Client: Which surface of the target does the binder cover?

Consultant: The target is an outer membrane lipoprotein-sorting protein from Acidisarcina polymorpha, and the 71-residue minibinder covers a stretch of its beta strands and neighbouring loops. All structures and binding changes here are computed, not measured.

Client: The target sequence is MVAGQTIQMIGNDEVNGSKVYHLRAKWSDGNAFDYYIDQNTFMIAKTSTQIQQAGAVQLIESYPTKYRKLNGVTLPYSLDVRVAGQSVFEMQIQQVELNPAIDAGLFNMPQPSGGK

The starting binder, our first parent, is GRLRVYLPVTFDPDVEELDVRITFDYLYGDDDEWDEPTLYFRYDPDDDGNAPFFVAEIDDDGDIEAYVEPL

Here is the predicted structure of the unmutated complex.
Amino acid sequence: MVAGQTIQMIGNDEVNGSKVYHLRAKWSDGNAFDYYIDQNTFMIAKTSTQIQQAGAVQLIESYPTKYRKLNGVTLPYSLDVRVAGQSVFEMQIQQVELNPAIDAGLFNMPQPSGGK
Amino acid sequence: GRLRVYLPVTFDPDVEELDVRITFDYLYGDDDEWDEPTLYFRYDPDDDGNAPFFVAEIDDDGDIEAYVEPL
């Protein structure tokens, strides 16, 4: 169940030696999602949230870096995700394609000749 | 168990509907050998707005599913 969202400025903080704004999005069901915004680039430097898992609360943190912009789309090429402070997922983007050519039978994407 | 991974993707206000394909390498827990996995999603500014996140979910087998999630 999702109800209205509120955004709260929590304060100033520091992530990896850089100054950030700490914001918290909260929903009426008590769920919260924290954003840490670099004060110079205005890119997200960190996110955090808490989830319930096997009766325990777990802290999930993510650290997106290596931001690139491609034809109006901006995204981090590196992401480190930590559960309870331990890195469990690391990702490095190799390629981003916008409106890639349709490849018959390989994607669930419309094909120009597929009887549409 | 699934792990939800949030990738903050931002779209300029004038970007129209487009398909996005992302090819990446990753490590997850005690991972096995991997091909170069690919995620696909369709951004529609009329339906999705300026969603701040692209979400990937990774299951125990290492399979990845991705979608745009507005906040």
């Amino acid at each position: 169940m999702v109800a209205g969202q509120t955004i709260q400025m929590i304060g100033n903080d520091e992530v990896n030696g850089s100054k950030v704004y700490h914001l918290r999005a909260k929903w009426s069901d008590g769920n919260a999602f924290d954003y840490y915004i670099d004060q110079n680039t205005f890119m997200i430097a960190k996110t955090s949230t808490q989830i319930q898992q096997a009766g325990a609360v777990q802290l999930i943190e993510s650290y997106p870096t290596k931001y690139r912009k491609l034809n109006g789309v901006t995204l981090p090429y590196s992401l480190d995700v930590r559960v309870a402070g331990q890195s469990v997922f690391e990702m490095q983007i190799q390629q981003v394609e916008l409106n890639p050519a349709i490849d018959a039978g390989l994607f669930n994407m419309p094909q120009p000749s597929g009887g549409k | 168990g699934r792990l939800r991974v949030y990738l903050p993707v931002t779209f300029d206000p004038d970007v129209e509907e487009l398909d996005v394909r992302i090819t990446f390498d990753y490590l997850y827990g005690d991972d096995d050998e991997w091909d170069e996995p690919t995620l696909y999603f369709r951004y529609d500014p009329d339906d999705d707005g300026n969603a701040p996140f692209f979400v990937a979910e990774i299951d125990d087998d290492g399979d990845i599913e991705a979608y745009v999630e507005p906040l």

What happens with p.Leu7Pro, p.Phe11Tyr and p.Phe53Trp in the binder?

Consultant: Predicted affinity falls sharply. In the parent, Leu7 rests against target Pro76, Leu79 and Met91, Phe11 against target Val73, and Phe53 against target Phe33, Tyr35 and Ile44. The mutant has no reliable placement. Proline may disrupt the first strand, but the three effects cannot be separated.

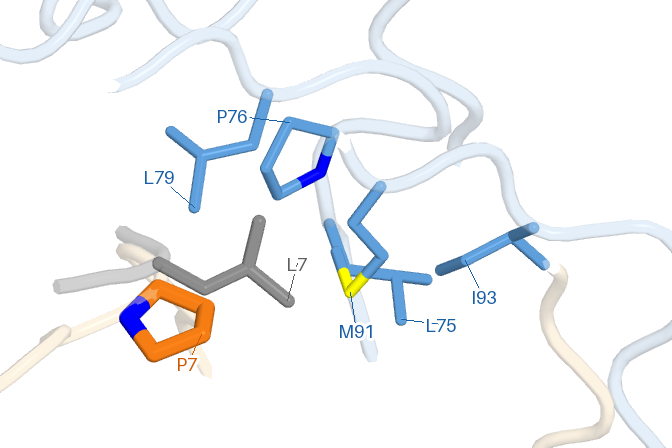
Binder p.Leu7Pro near target Pro76, Leu79 and Met91, with the old side chain gray, the new one orange and target residues blue. Throughout, dashed lines are the polar contacts of just the one model drawn; only those that persist from model to model count as bonds in the text.

Client: And p.Tyr6Phe, p.Ile22Gln and p.Asp25Met?

Consultant: Predicted affinity falls. Binder position 6 trades target Phe33 for Ile44. On the second strand, Gln22 puts a polar group against hydrophobic target Ile93, while Met25 keeps the backbone bond to target Gln92 but loses aspartate's hydrogen bond to Gln94. Either mismatch could contribute.

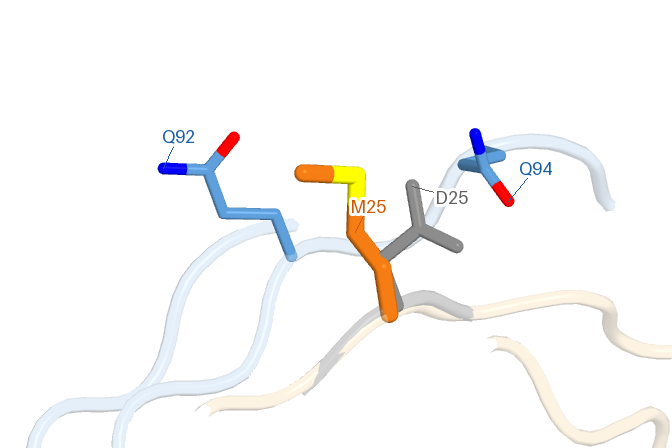
Binder p.Asp25Met with target Gln92 and Gln94.

Client: What about p.Tyr6His with p.Thr38Tyr?

Consultant: Predicted affinity holds steady. His6 only grazes target Phe33, which tyrosine packed against, and position 38 on the third strand has no lasting target contact either way. The parent stays.

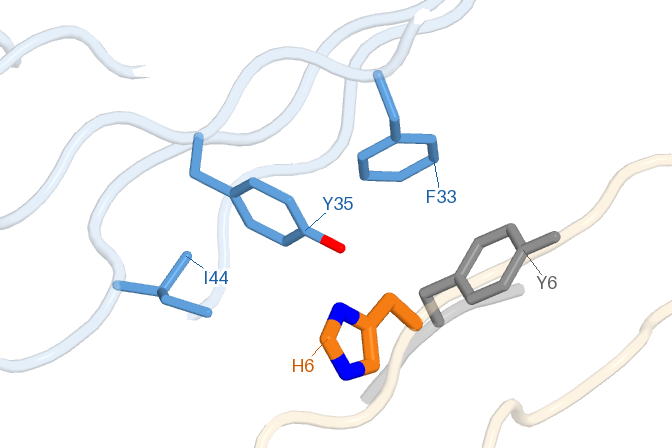
Binder p.Tyr6His with target Phe33, Tyr35 and Ile44.

Client: How do p.Leu7Ala, p.Val9Phe and p.Ile58Val fare?

Consultant: They leave predicted affinity about level. Little Ala7 gives up most of leucine's packing, while Phe9 in a loop and Val58 on the fourth strand keep their target partners, Leu75 and Phe89. Leucine seems dispensable, unless the other substitutions compensate.

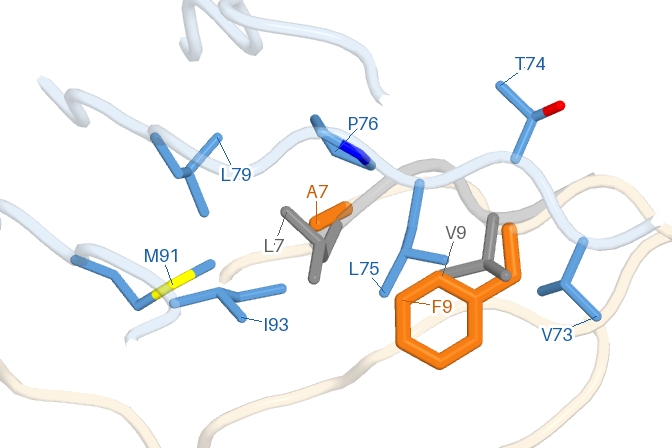
Binder p.Leu7Ala and p.Val9Phe with target Leu75, Pro76, Leu79 and Met91.

Client: Suppose we combine p.Tyr6His, p.Leu7Phe and p.Leu27Ile.

Consultant: Predicted affinity hardly moves. His6 keeps target Phe33, and Phe7, despite its bulk, only brushes target Pro76 and Leu79. Ile27 retains the backbone bond to target Glu90, which needs no particular side chain.

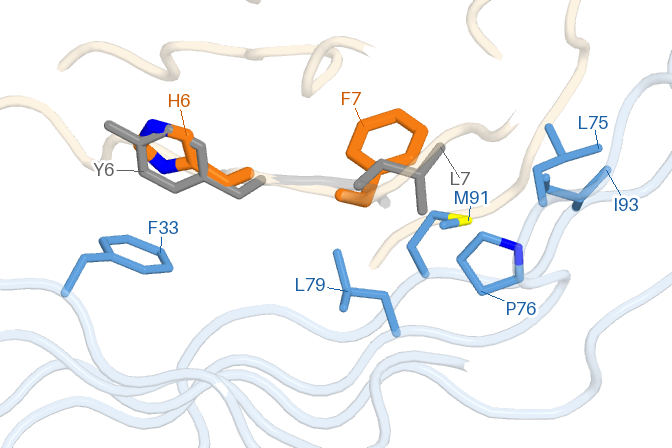
Binder p.Leu7Phe and p.Tyr6His with target Phe33, Pro76 and Leu79.

Client: What of p.Val9Met, p.Asp12Glu and p.Phe24His?

Consultant: This mutant's predicted affinity falls. Met9 still meets target Leu75, and Glu12 preserves the loop's salt bridge to target Lys69. His24 keeps target Met91 but loses Ile93, and the binder shifts, shedding first-strand contacts. A polar ring on that hydrophobic patch is a plausible cause.

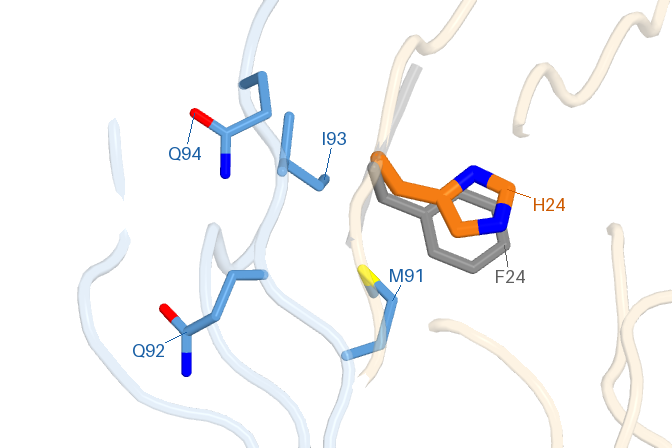
Binder p.Phe24His with target Met91 and Ile93.

Client: And p.Tyr6His with p.Asp19Asn?

Consultant: There is no real change in predicted affinity. His6 lies only lightly on target Phe33. Asn19, on the second strand, drops a negative charge but makes the same backbone bonds to target Asn99.

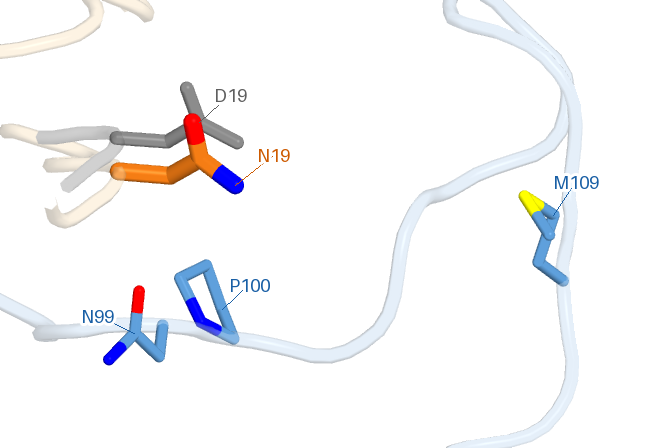
Binder p.Asp19Asn with target Asn99 and Pro100.

Client: What do p.Leu3Ile and p.Phe53Met do?

Consultant: Predicted affinity stays much the same. The binder shifts, and position 3 goes from skimming target Val83, Val88 and Phe89 to packing against Ile60. Met53 loses the aromatic ring's contacts with target Phe33, Tyr35 and Ile44, so these appear expendable in this arrangement.

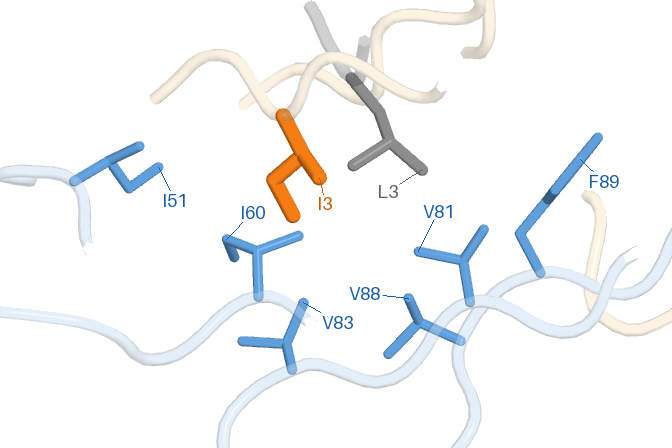
Binder p.Leu3Ile with target Ile60, Val83, Val88 and Phe89.

Client: How about p.Arg21Phe and p.Tyr28Leu?

Consultant: Predicted affinity is essentially unchanged. Phe21 forfeits the salt bridge to target Glu97 and contact with Phe107, but keeps the backbone bond to Glu97. Leu28 covers target Phe89 as tyrosine did. Strand pairing may matter more here than charge pairing.

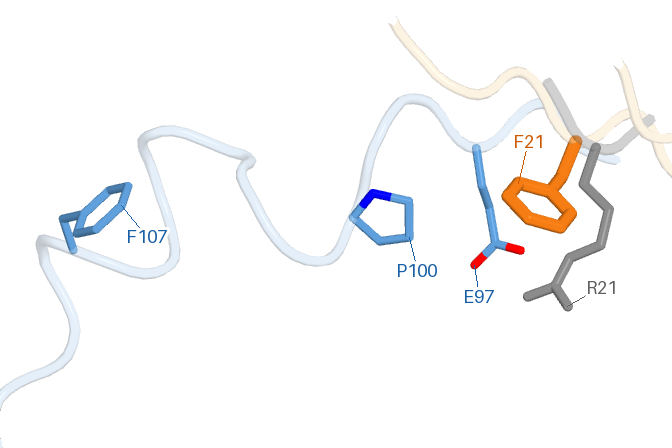
Binder p.Arg21Phe with target Glu97, Pro100 and Phe107.

Client: And p.Tyr26Met with p.Leu27His?

Consultant: The pair leaves predicted affinity flat. Flexible, hydrophobic Met26 takes over tyrosine's packing against target Phe89 and Met91, and His27 maintains the backbone bond to target Glu90.

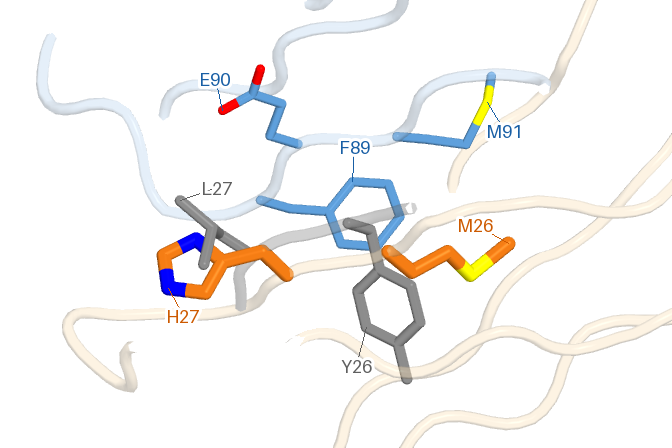
Binder p.Tyr26Met and p.Leu27His with target Phe89, Glu90 and Met91.

Client: What follows from p.Val5Ile, p.Leu7His and p.Phe53Trp?

Consultant: A fall in predicted affinity. Ile5 and His7 both lose target Leu79, although His7 gains a hydrogen bond to the backbone of target Pro76. Trp53 finds no stable partner, and the binder moves. Both mutants carrying Trp53 do poorly, perhaps through its bulk, but both also alter position 7.

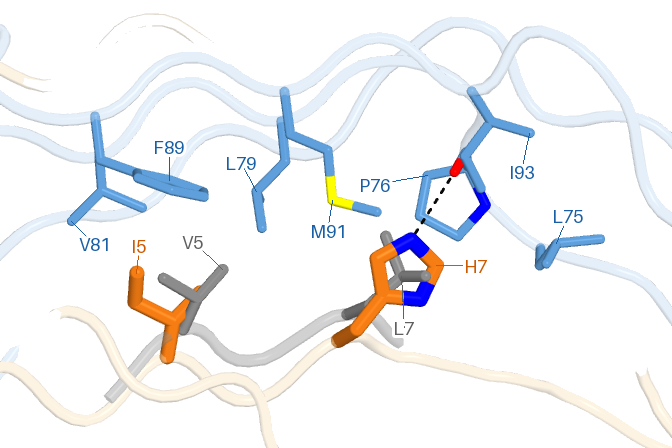
Binder p.Leu7His and p.Val5Ile with target Pro76, Leu79, Val81 and Phe89.

Client: What about p.Tyr40Met and p.Leu71Met?

Consultant: Predicted affinity falls steeply. Tyr40 on the third strand touched target Phe107, and terminal Leu71 touched target Tyr35. Neither methionine holds a contact, and the binder repositions. The Tyr35 contact also disappears in some neutral mutants, so its loss alone is a poor explanation.

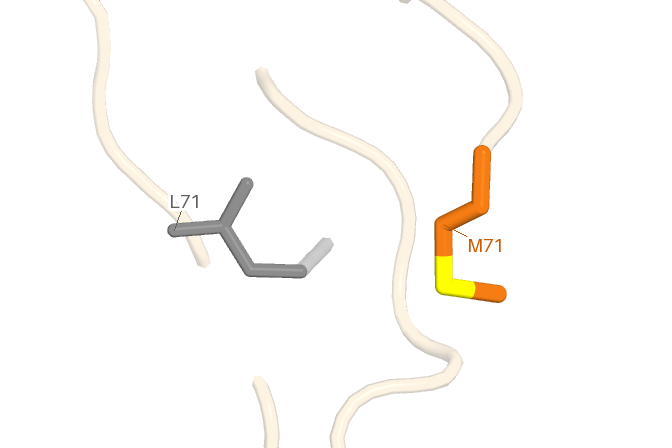
Binder p.Leu71Met, with the old binder laid onto the new pose and no target residue close enough to draw.

Client: And p.Pro8Gly, p.Asp19Arg and p.Leu27Met?

Consultant: Predicted affinity falls with these. Arg19 adds contacts with target Asn99, Pro100 and Phe107, and Met27 keeps its backbone bond. Gly8, however, loses proline's snug fit against target Ile44, Pro64 and Pro76. Losing that rigid, nonpolar ring may outweigh the additions.

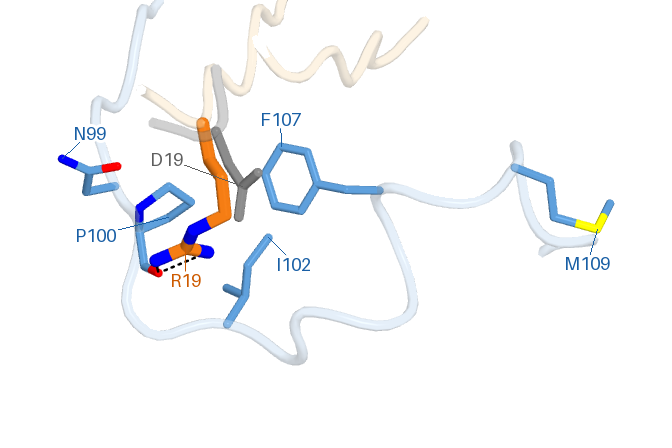
Binder p.Asp19Arg with target Asn99, Pro100 and Phe107.

Client: How does p.Tyr6His do with p.Pro37Arg?

Consultant: Predicted affinity rises. His6 keeps target Phe33. Arg37, on the third strand, hydrogen-bonds to the backbone of target Gln111, where proline had no steady contact, and binder Trp34 now packs against target Glu90 and Gln92. Earlier His6 mutants are neutral, which points toward Arg37 without isolating it. This becomes the parent, with both substitutions.

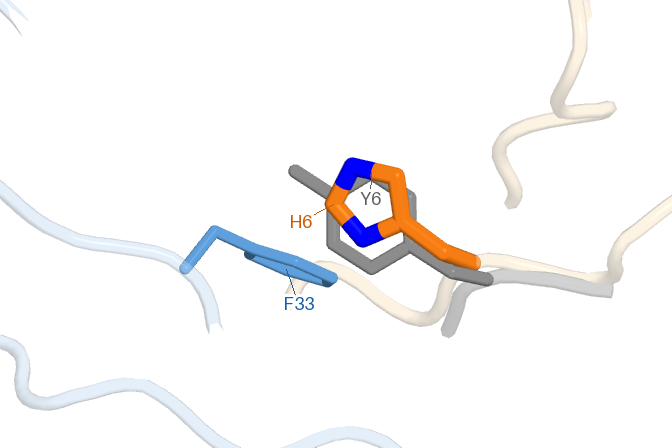
Binder p.Tyr6His with target Phe33.

Client: On that parent, what about p.Asp19Asn, p.Glu36Ile and p.Tyr40Asp?

Consultant: Predicted affinity rises sharply. Asn19 keeps the same bonds to target Asn99, and positions 36 and 40 have no steady target contact before or after. Binder Phe53 gains target Phe33, while binder Arg21 loses its salt bridge. These contacts do not explain so large a gain. All three substitutions pass into the new parent.

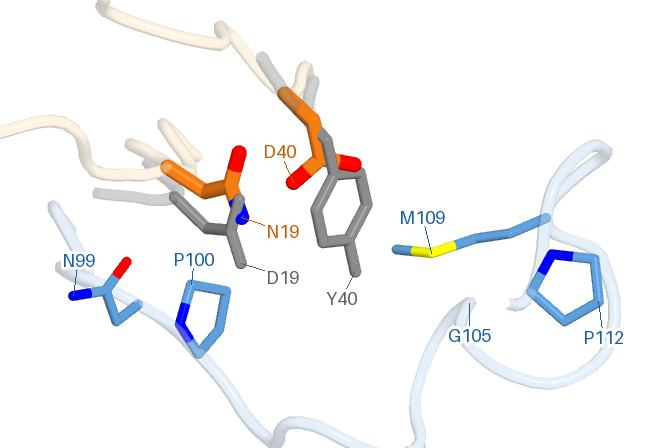
Binder p.Asp19Asn and p.Tyr40Asp with target Asn99, Pro100, Met109 and Pro112.

Client: And then p.Asn19Asp, p.Ile22Val and p.Tyr28Leu?

Consultant: Predicted affinity falls a long way. Each position keeps its target partner, Asn99, Ile93 and Phe89 respectively, though binder Leu27 and Phe53 lose packing against target Glu90 and Phe33. Smaller side chains or the restored charge might be responsible, but the changes at 19 and 28 look harmless on the starting parent, so the cause is unclear.

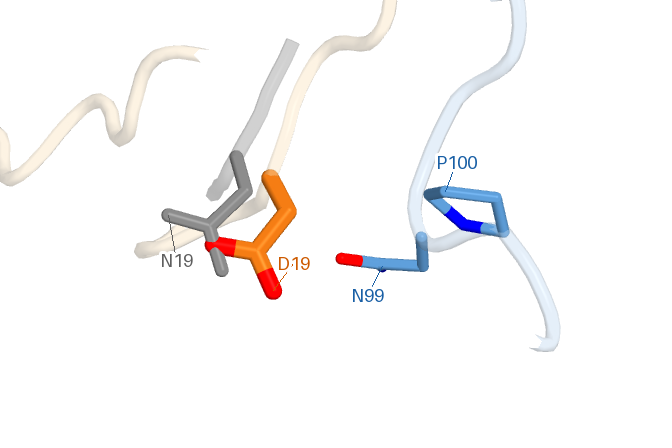
Binder p.Asn19Asp with target Asn99 and Pro100.

Client: Which design is best overall?

Consultant: The one carrying p.Tyr6His, p.Asp19Asn, p.Glu36Ile, p.Pro37Arg and p.Tyr40Asp. Its predicted affinity is far above the start's, and its interface is modelled confidently, though Arg37's hydrogen bond is not among its steady contacts. Its sequence is GRLRVHLPVTFDPDVEELNVRITFDYLYGDDDEWDIRTLDFRYDPDDDGNAPFFVAEIDDDGDIEAYVEPL

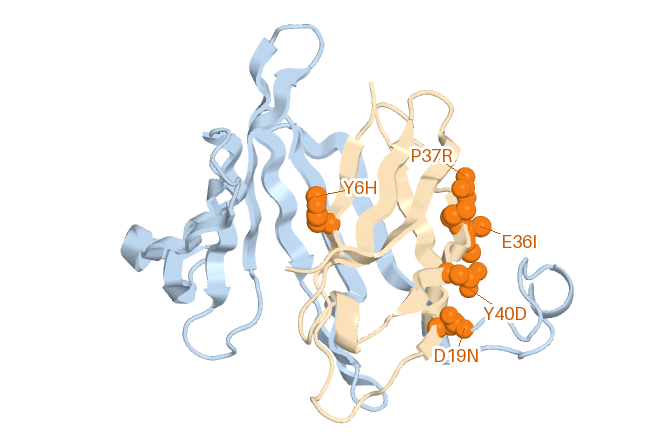
The final complex, target pale blue and binder pale orange, with side chains that differ from the start as orange spheres.

Client: So what does this target want from a binder?

Consultant: The predictions favor strand pairing between binder residues 19 to 29 and the target from Asn99 back to Val88, supported by the binder loop at 10 to 12, with an acidic residue facing target Lys69.

They also favor nonpolar packing: binder Ile22 and Phe24 over target Ile93 and Met91, Pro8 against target Ile44, Pro64 and Pro76, and hydrophobic side chains at 5, 26, 28 and 58 around target Phe89. Asp25 supplies a polar partner for target Gln94. Positions 6, 21 and 27 accept varied side chains, and the best design pairs Asn19 with Ile36, Arg37 and Asp40, for reasons the contacts leave open.

Avoid polar residues at 22 or 24, proline or histidine at 7, glycine at 8, tryptophan at 53, and methionines at 40 and 71 together. Each warning comes from a mutant with several substitutions, so it remains an inference.